Nanobody substitutions against an AraC family transcriptional regulator

Target, an AraC family transcriptional regulator from the Terrabacteria group (possibly a single domain): MVNLVESFIFERLPEPDPNVGLVNDIASAIREDRTLIKVEDAVRQTGLHKRTLQRLFDRYVGVSPKWVIRRYRLHDAAERMEQGDPPDWLELSSELGYYDQSHFIRDFKSIVGTSPQNYIRNHE

Starting nanobody, numbered sequentially along the chain: EVQLVESGGGLVQAGGSLRLSCAASGSISSIDDMGWYRQAPGKQRVVVASILSDGSTQYSNSVKGRFTISRDNAKNTVYLQMNSLKPEDTAVYYCWLLDDDDDLYWGQGTQVTVSS

The predicted pose of the binder on its target:
Amino acid sequence: MVNLVESFIFERLPEPDPNVGLVNDIASAIREDRTLIKVEDAVRQTGLHKRTLQRLFDRYVGVSPKWVIRRYRLHDAAERMEQGDPPDWLELSSELGYYDQSHFIRDFKSIVGTSPQNYIRNHE
Amino acid sequence: EVQLVESGGGLVQAGGSLRLSCAASGSISSIDDMGWYRQAPGKQRVVVASILSDGSTQYSNSVKGRFTISRDNAKNTVYLQMNSLKPEDTAVYYCWLLDDDDDLYWGQGTQVTVSS
């Protein structure tokens, strides 16, 4: 299930329900603006009330807007590390709204396959 | 069974104004979330504004300060007042709503063309 949701948000696959097209375009706009870190940024960018954005994503994507933003930004962070520009992981975790570091590390590992610290070490 | 019908589009010169209307009909137990999105030729669909039944509004940055969304709950109608129109506002404008089951509906759209 999680892999299918990630494929939807990253690959922009065709959908049999035409109503999904608008939500897919909203998600693409969020993905493309790498400065968009919080749900409130998505509210300002899209013009959707936070509640409306949450309703649409829960119904048509199956996960919250917060989850989607986190996934996009963690992928962006991994790309920055590959380019030799690693982010401050504690600051990023806080900005993305993680309440503790272990949840942040778990999410990062699910995308990259290793911890942030091991990832940096392996690129030496 | 919700139907949405947009109206009020047309051709206008840059700097001009248009007012769009959208009437919702059918069996709707309650409607709280309504709004507008637009799609220009060859472009993705972009939400421009939303409004809740209590009158709370949100605008995308591209239209904030120029567009005003409002609604008449007694008529199940949402409006979009568009001022200071620019050529990049040229698009088909669709109203949308969410029903009680979070199902999204939209209408056939109304064309807005802003000439330079």

All structures and binding outcomes here came from computation rather than measurement.

1. With I51K/T57N/L98I/D102G, the modelled complex seemed far more loosely bound than the starting one. In the binder's CDR3, L98 had rested against target R55 and L56, and D102 had formed a salt bridge with R55. In CDR2, I51 had grazed target H49 and T57 had made a backbone hydrogen bond to it. Glycine could not supply the salt bridge, but the mutant had no reliable pose, and no single substitution could be blamed.

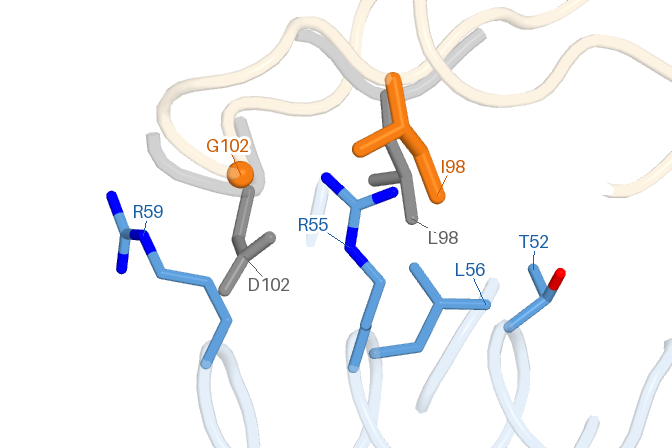
Binder D102G and L98I near target R55, L56 and R59, with old side chains gray, new ones orange and target residues blue. Only one of the repeated predictions is pictured each time, with dashes for its possible hydrogen bonds; the text follows the consensus of the predictions, so the two can differ.

2. D33N/L98S/D102A versus the working design, still the starting sequence, was roughly a tie in predicted binding. The nanobody shifted and gave up the salt bridges from its D33 to target R51 and R55 and from its D102 to R55. Binder N33 and S98 only brushed target H49 and T52, respectively, while A102 lay against the target's R51 and R55. New contacts, including a hydrogen bond from binder Y37 to the target T46 backbone, may have offset the losses. The mutant was not kept.

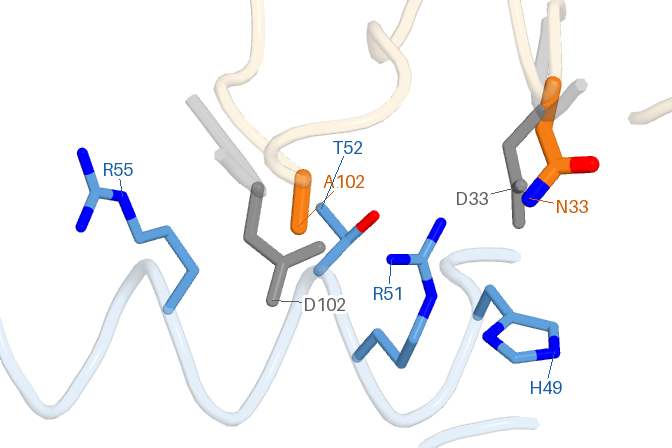
Binder D102A and D33N with target H49, R51, T52 and R55.

3. Adding D33R/S50N/L52D to the binder was predicted to make binding much weaker. D33R put a positive charge where aspartate had paired with target R51 and R55, so repulsion was a plausible cause. However, binder S50 had also hydrogen-bonded to the target loop's backbone at G47 and H49, and binder L52 had leaned on target H49 and R51. Disturbing either could have contributed, and no dependable pose emerged.

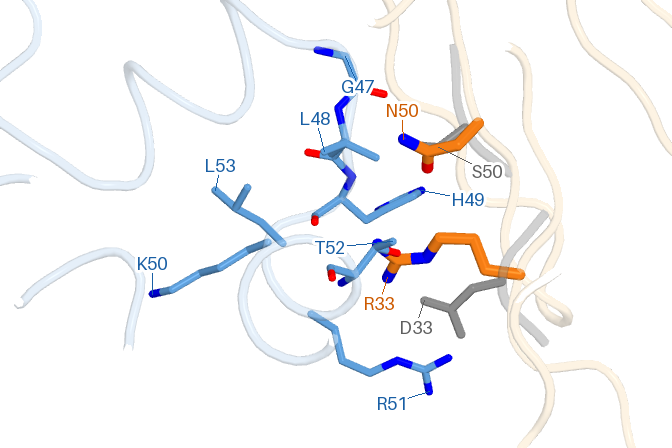
Binder D33R and S50N beside the target stretch from G47 to L53.

4. The model suggested that D103P greatly hindered recognition of the target. Binder D103 had formed a salt bridge with target R59, and the mutant could not be placed with confidence. Proline both removes the charge and restricts the backbone, so the cost could have come from the lost pairing, a distorted CDR3, or both.

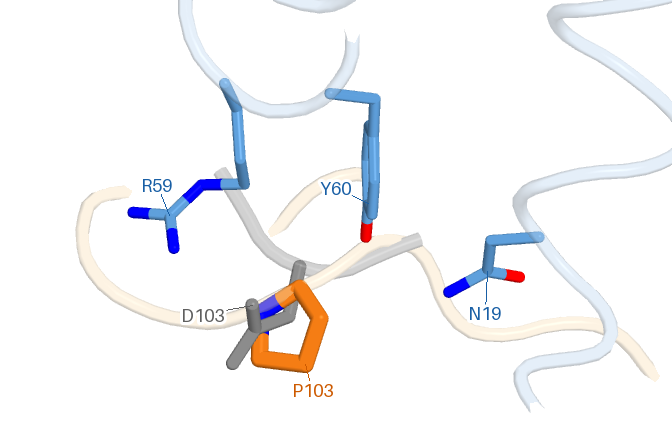
Binder D103P with target N19, R59 and Y60.

5. With D33S alone, the predicted complex seemed much more loosely bound, and its geometry was uncertain. Short, neutral serine could not replace the salt bridges from binder D33 to target R51 and R55. Mutant 2 had lost the same charge without an overall penalty, but alongside other substitutions and in a shifted pose. The starting arrangement therefore seemed to depend on this aspartate in a way the shifted one did not.

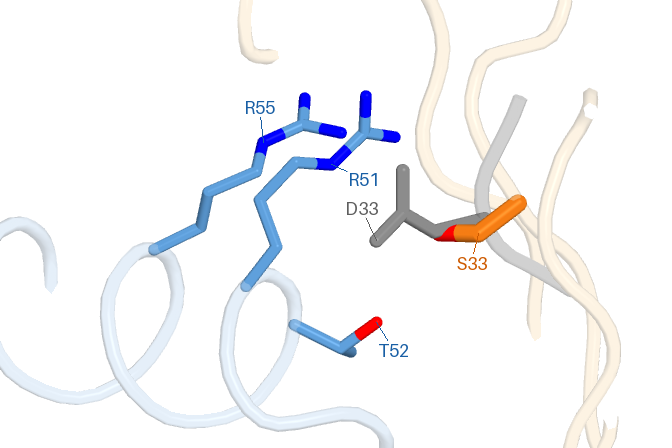
Binder D33S near target R51, T52 and R55.

6. For D33S/W96Y/D99H/L104P versus the working design, predicted binding strongly favored the working design. D33S had already been harmful alone. In addition, binder W96 had covered target L48 and T52, and binder D99 had made a backbone hydrogen bond to target R55. Binder L104 had nestled among target N19, L22, L56 and Y60, with backbone hydrogen bonds that proline might have disrupted. No credible pose remained, and these effects could not be separated.

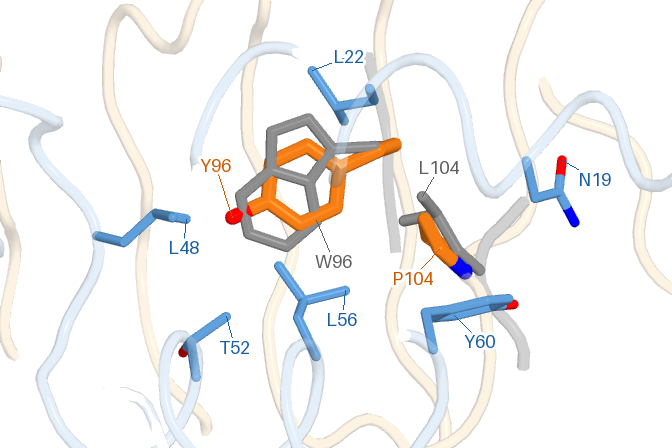
Binder L104P and W96Y with target N19, L22, L48, T52, L56 and Y60.

7. Adding L98S alone was predicted to make binding tighter, and this became the working design. Leucine had pressed against target R55 and L56, whereas serine only skimmed T52. The nanobody shifted, gaining hydrogen bonds from its Q44 to target D25 and from its Y37 and Q58 to the backbone of target T46 and R44, respectively. Binder D33 lost its salt bridges. The smaller side chain probably helped by letting the rest of the binding surface settle differently.

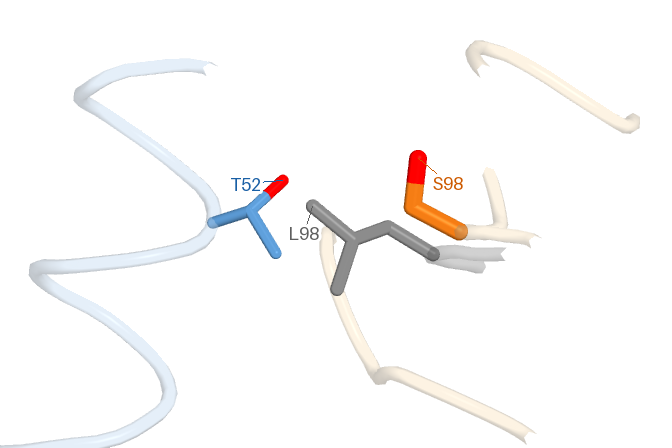
Binder L98S beside target T52.

8. The model suggested that L104Y severely hindered recognition. In the new pose, binder L104 had sat against target L48 and T52 and made a backbone hydrogen bond to target N19. The mutant gave no trustworthy placement. Tyrosine's larger ring and polar hydroxyl may have been a poor match for a site that accommodated leucine.

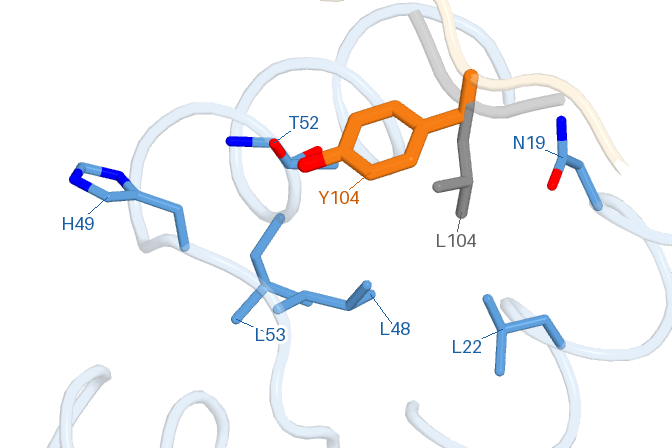
Binder L104Y among target N19, L22, L48 and T52.

9. With S50W/Q58E/D102E, the computed complex seemed far more loosely bound and had no well-defined pose. Binder S50 and Q58 had hydrogen-bonded to the target backbone at G47 and R44, and binder D102 had paired with target R51. Tryptophan may have crowded the target loop, and glutamate at 58 lacked glutamine's hydrogen-bond donor. D102E kept its charge but lengthened the side chain, with an unknown effect of its own.

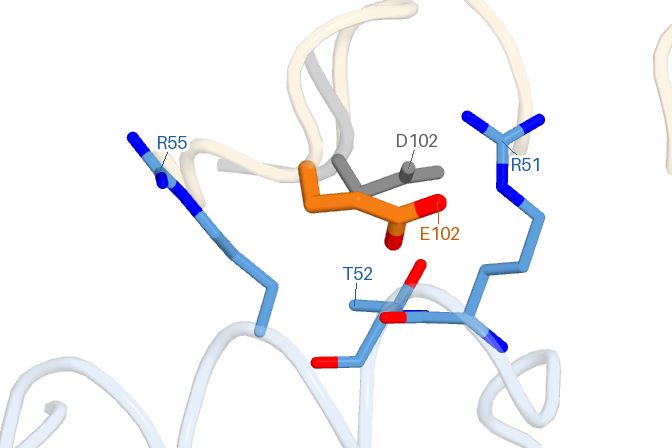
Binder D102E near target R51, T52 and R55.

10. D33E/D102E/D103G versus the working design gave a large predicted advantage to the working design. Binder D33 had only lightly touched target H49 and T52, whereas binder D102 had paired with target R51, and binder D103 with target R55 and R59. Removing the charge at 103 was a natural suspect, consistent with D103P. The longer glutamates might also have fitted badly, and the pose was too uncertain to tell.

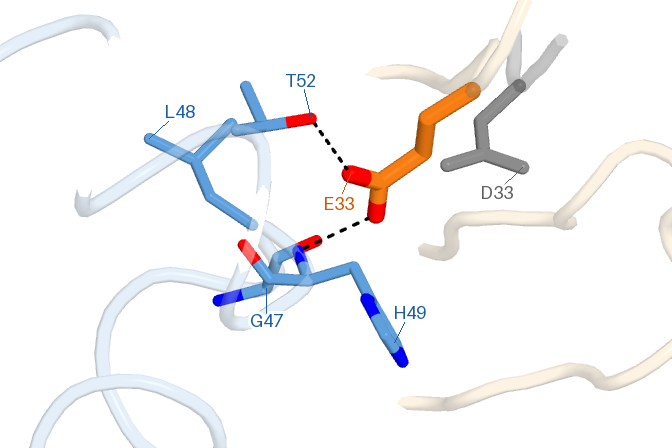
Binder D33E with target G47, L48, H49 and T52.

11. Adding Q58L/D101N/D102W was expected to make binding tighter, and all three were carried forward. Binder L58 traded a hydrogen bond to the target R44 backbone for packing against R44 and G47. Binder W102 gave up the salt bridge to target R51 but still lay against R51 and R55, while binder position 101 stayed at the fringe of R55. An indole can stack favorably against arginine, which may have outweighed the lost charge pair, although no substitution here was tested alone.

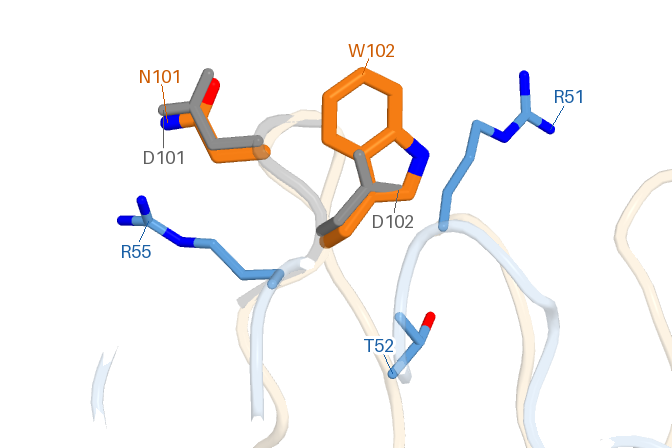
Binder D102W and D101N beside target R51, T52 and R55.

12. The model suggested that L52K/L58R/L104D strongly hindered recognition, leaving no convincing pose. Each substitution replaced a binder leucine with a charged residue. L52 had scarcely reached target H49, but arginine at 58 risked repulsion from target R44, and aspartate at 104 would have faced the nonpolar target L48. Either mismatch could have contributed.

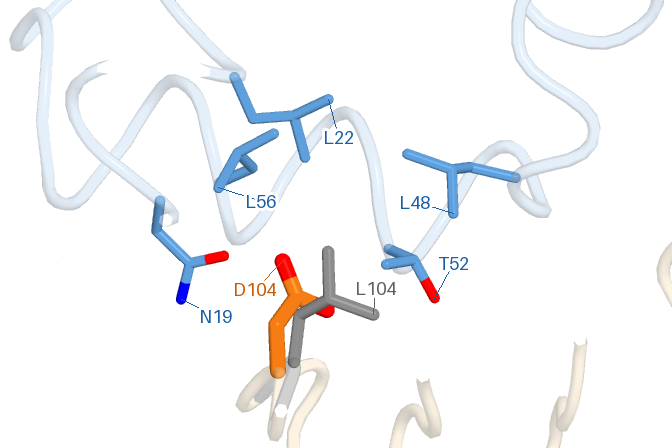
Binder L104D among target N19, L22, L48, T52 and L56.

13. With S98T/W102F/D103G/L104K, the modelled complex seemed much more loosely bound, and its arrangement was unresolved. The binder lost the aspartate that had paired with target R55 and R59, and again carried a charge where its L104 had met target L48 and T52. Both echoed earlier setbacks. A smaller ring against target R51 and R55, or an extra methyl near T52, could also have mattered.

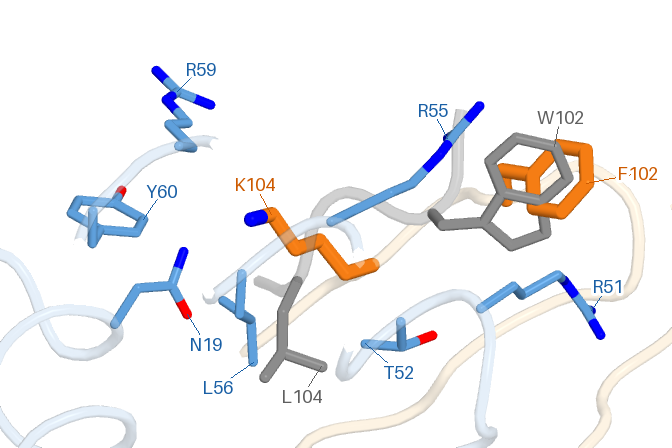
Binder L104K and W102F with target N19, R51, T52, R55 and R59.

14. For S30P/I31E/L52Y/S53R versus the working design, the predicted advantage went to the mutant, which became the new working design. Where leucine had just grazed target H49, binder Y52 lay against target G47 and H49 and hydrogen-bonded to the G47 backbone. Binder S98 also gained packing and a hydrogen bond with target T52, while binder S50 lost its packing on G47. Tyrosine was the likeliest contributor because binder positions 30, 31 and 53 made no lasting target contact, though they could have acted through loop shape.

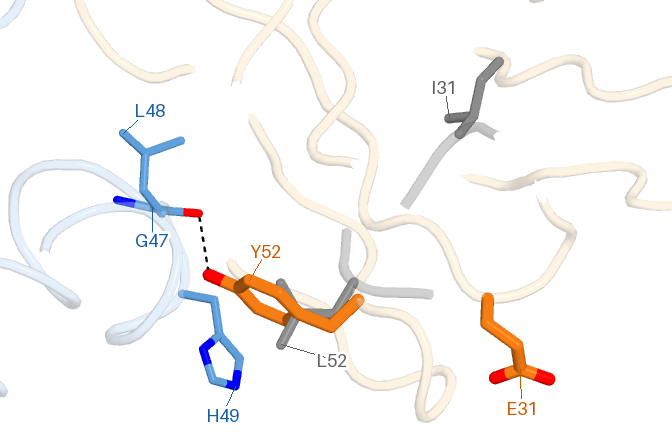
Binder L52Y and I31E, shown with target G47, L48 and H49.

15. Adding S50G/Y52F/L104F was predicted to make binding far weaker. Binder positions 50 and 52 both lost their hydroxyls and their hydrogen bonds to the target G47 backbone, and F52 only brushed the loop. Binder F104 kept the backbone hydrogen bond to target N19 and touched target L22, L48, T52 and L56, but binder Y37 and S98 lost their packing on target T46 and T52. The weakened hold on the loop was a plausible cause, though the ring at 104 may also have displaced neighboring contacts.

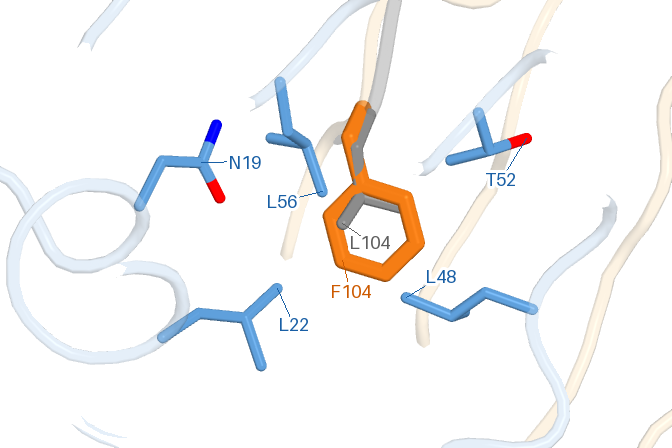
Binder L104F among target N19, L22, L48, T52 and L56.

16. The model suggested that D33W greatly hindered recognition. Binder D33 had made only glancing contact with target H49 and T52, so lost contacts did not explain the result, and there was no reliable pose to inspect. Tryptophan may simply have been too large for the space. A lightly engaged position did not necessarily have room to grow.

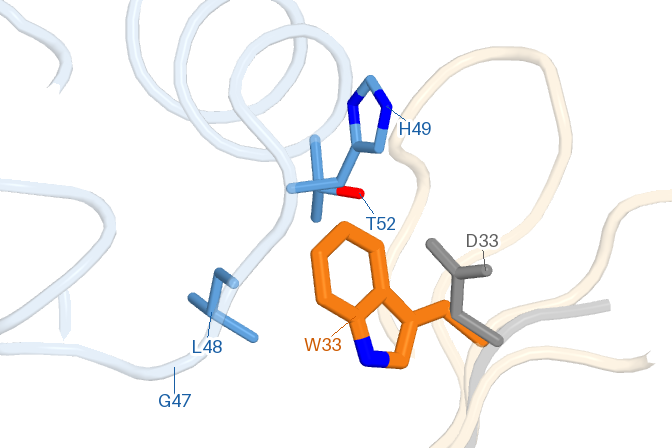
Binder D33W near target G47, L48, H49 and T52.

17. With D33T/S50Q/S98K/L104N, the predicted complex seemed far more loosely bound and lacked a clear pose. Binder D33 had contributed little direct contact, but binder S50 and S98 had hydrogen-bonded to target G47 and T52, where longer side chains may not have fitted. Asparagine at 104 also offered a polar amide to target L48 in place of leucine. The individual costs remained unknown, and none of these substitutions was kept.

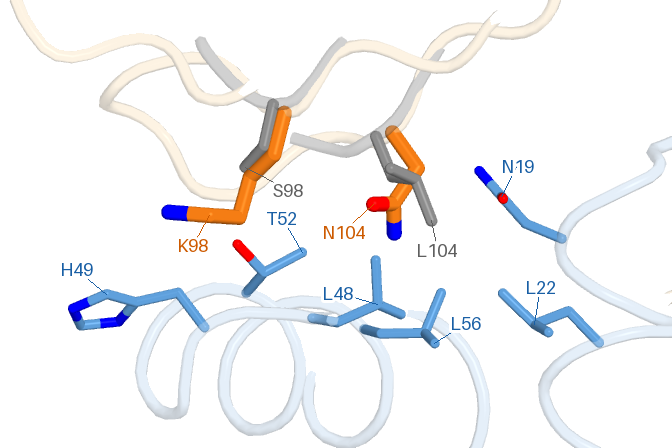
Binder L104N and S98K with target N19, L22, L48, H49, T52 and L56.

The best design overall was mutant 14, predicted to bind far better than the start. It combined L98S, Q58L/D101N/D102W and S30P/I31E/L52Y/S53R.

Final sequence: EVQLVESGGGLVQAGGSLRLSCAASGSISPEDDMGWYRQAPGKQRVVVASIYRDGSTLYSNSVKGRFTISRDNAKNTVYLQMNSLKPEDTAVYYCWLSDDNWDLYWGQGTQVTVSS

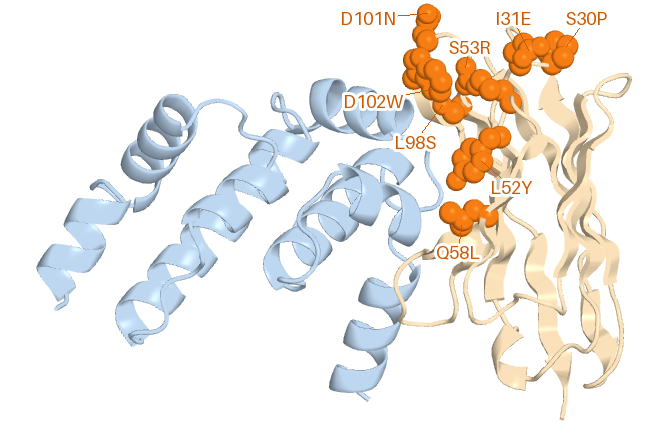
The whole final complex, with the target pale blue, the binder pale orange and side chains that differ from the start as orange spheres.

Against the target loop at G47 to H49, the predictions favored hydroxyl-bearing binder residues that could hydrogen-bond to its backbone: a small serine at 50 and a tyrosine at 52, with leucine at 58 packing alongside. In CDR3, they favored a small serine at 98 next to target T52, tryptophan at 102 against target R51 and R55, aspartate at 103 paired with target R55 and R59, and leucine at 104 on target L48 and T52. Unchanged binder W96 covered target L48, while framework residues Y37, Q44, V47 and W106, never varied, together met target P18, N19, L22, D25 and T46.

The predictions disfavored tryptophan at binder position 33, proline at 103 and tyrosine at 104, each tested alone, as well as serine at 33 in the starting pose. Every mutant that replaced binder S50, D103 or L104 fared far worse, although most carried several substitutions. On that evidence, the changes to avoid were those that crowded the target loop or removed hydrogen bonds to it, took the acid away from 103, or put polar or bulky side chains at 104.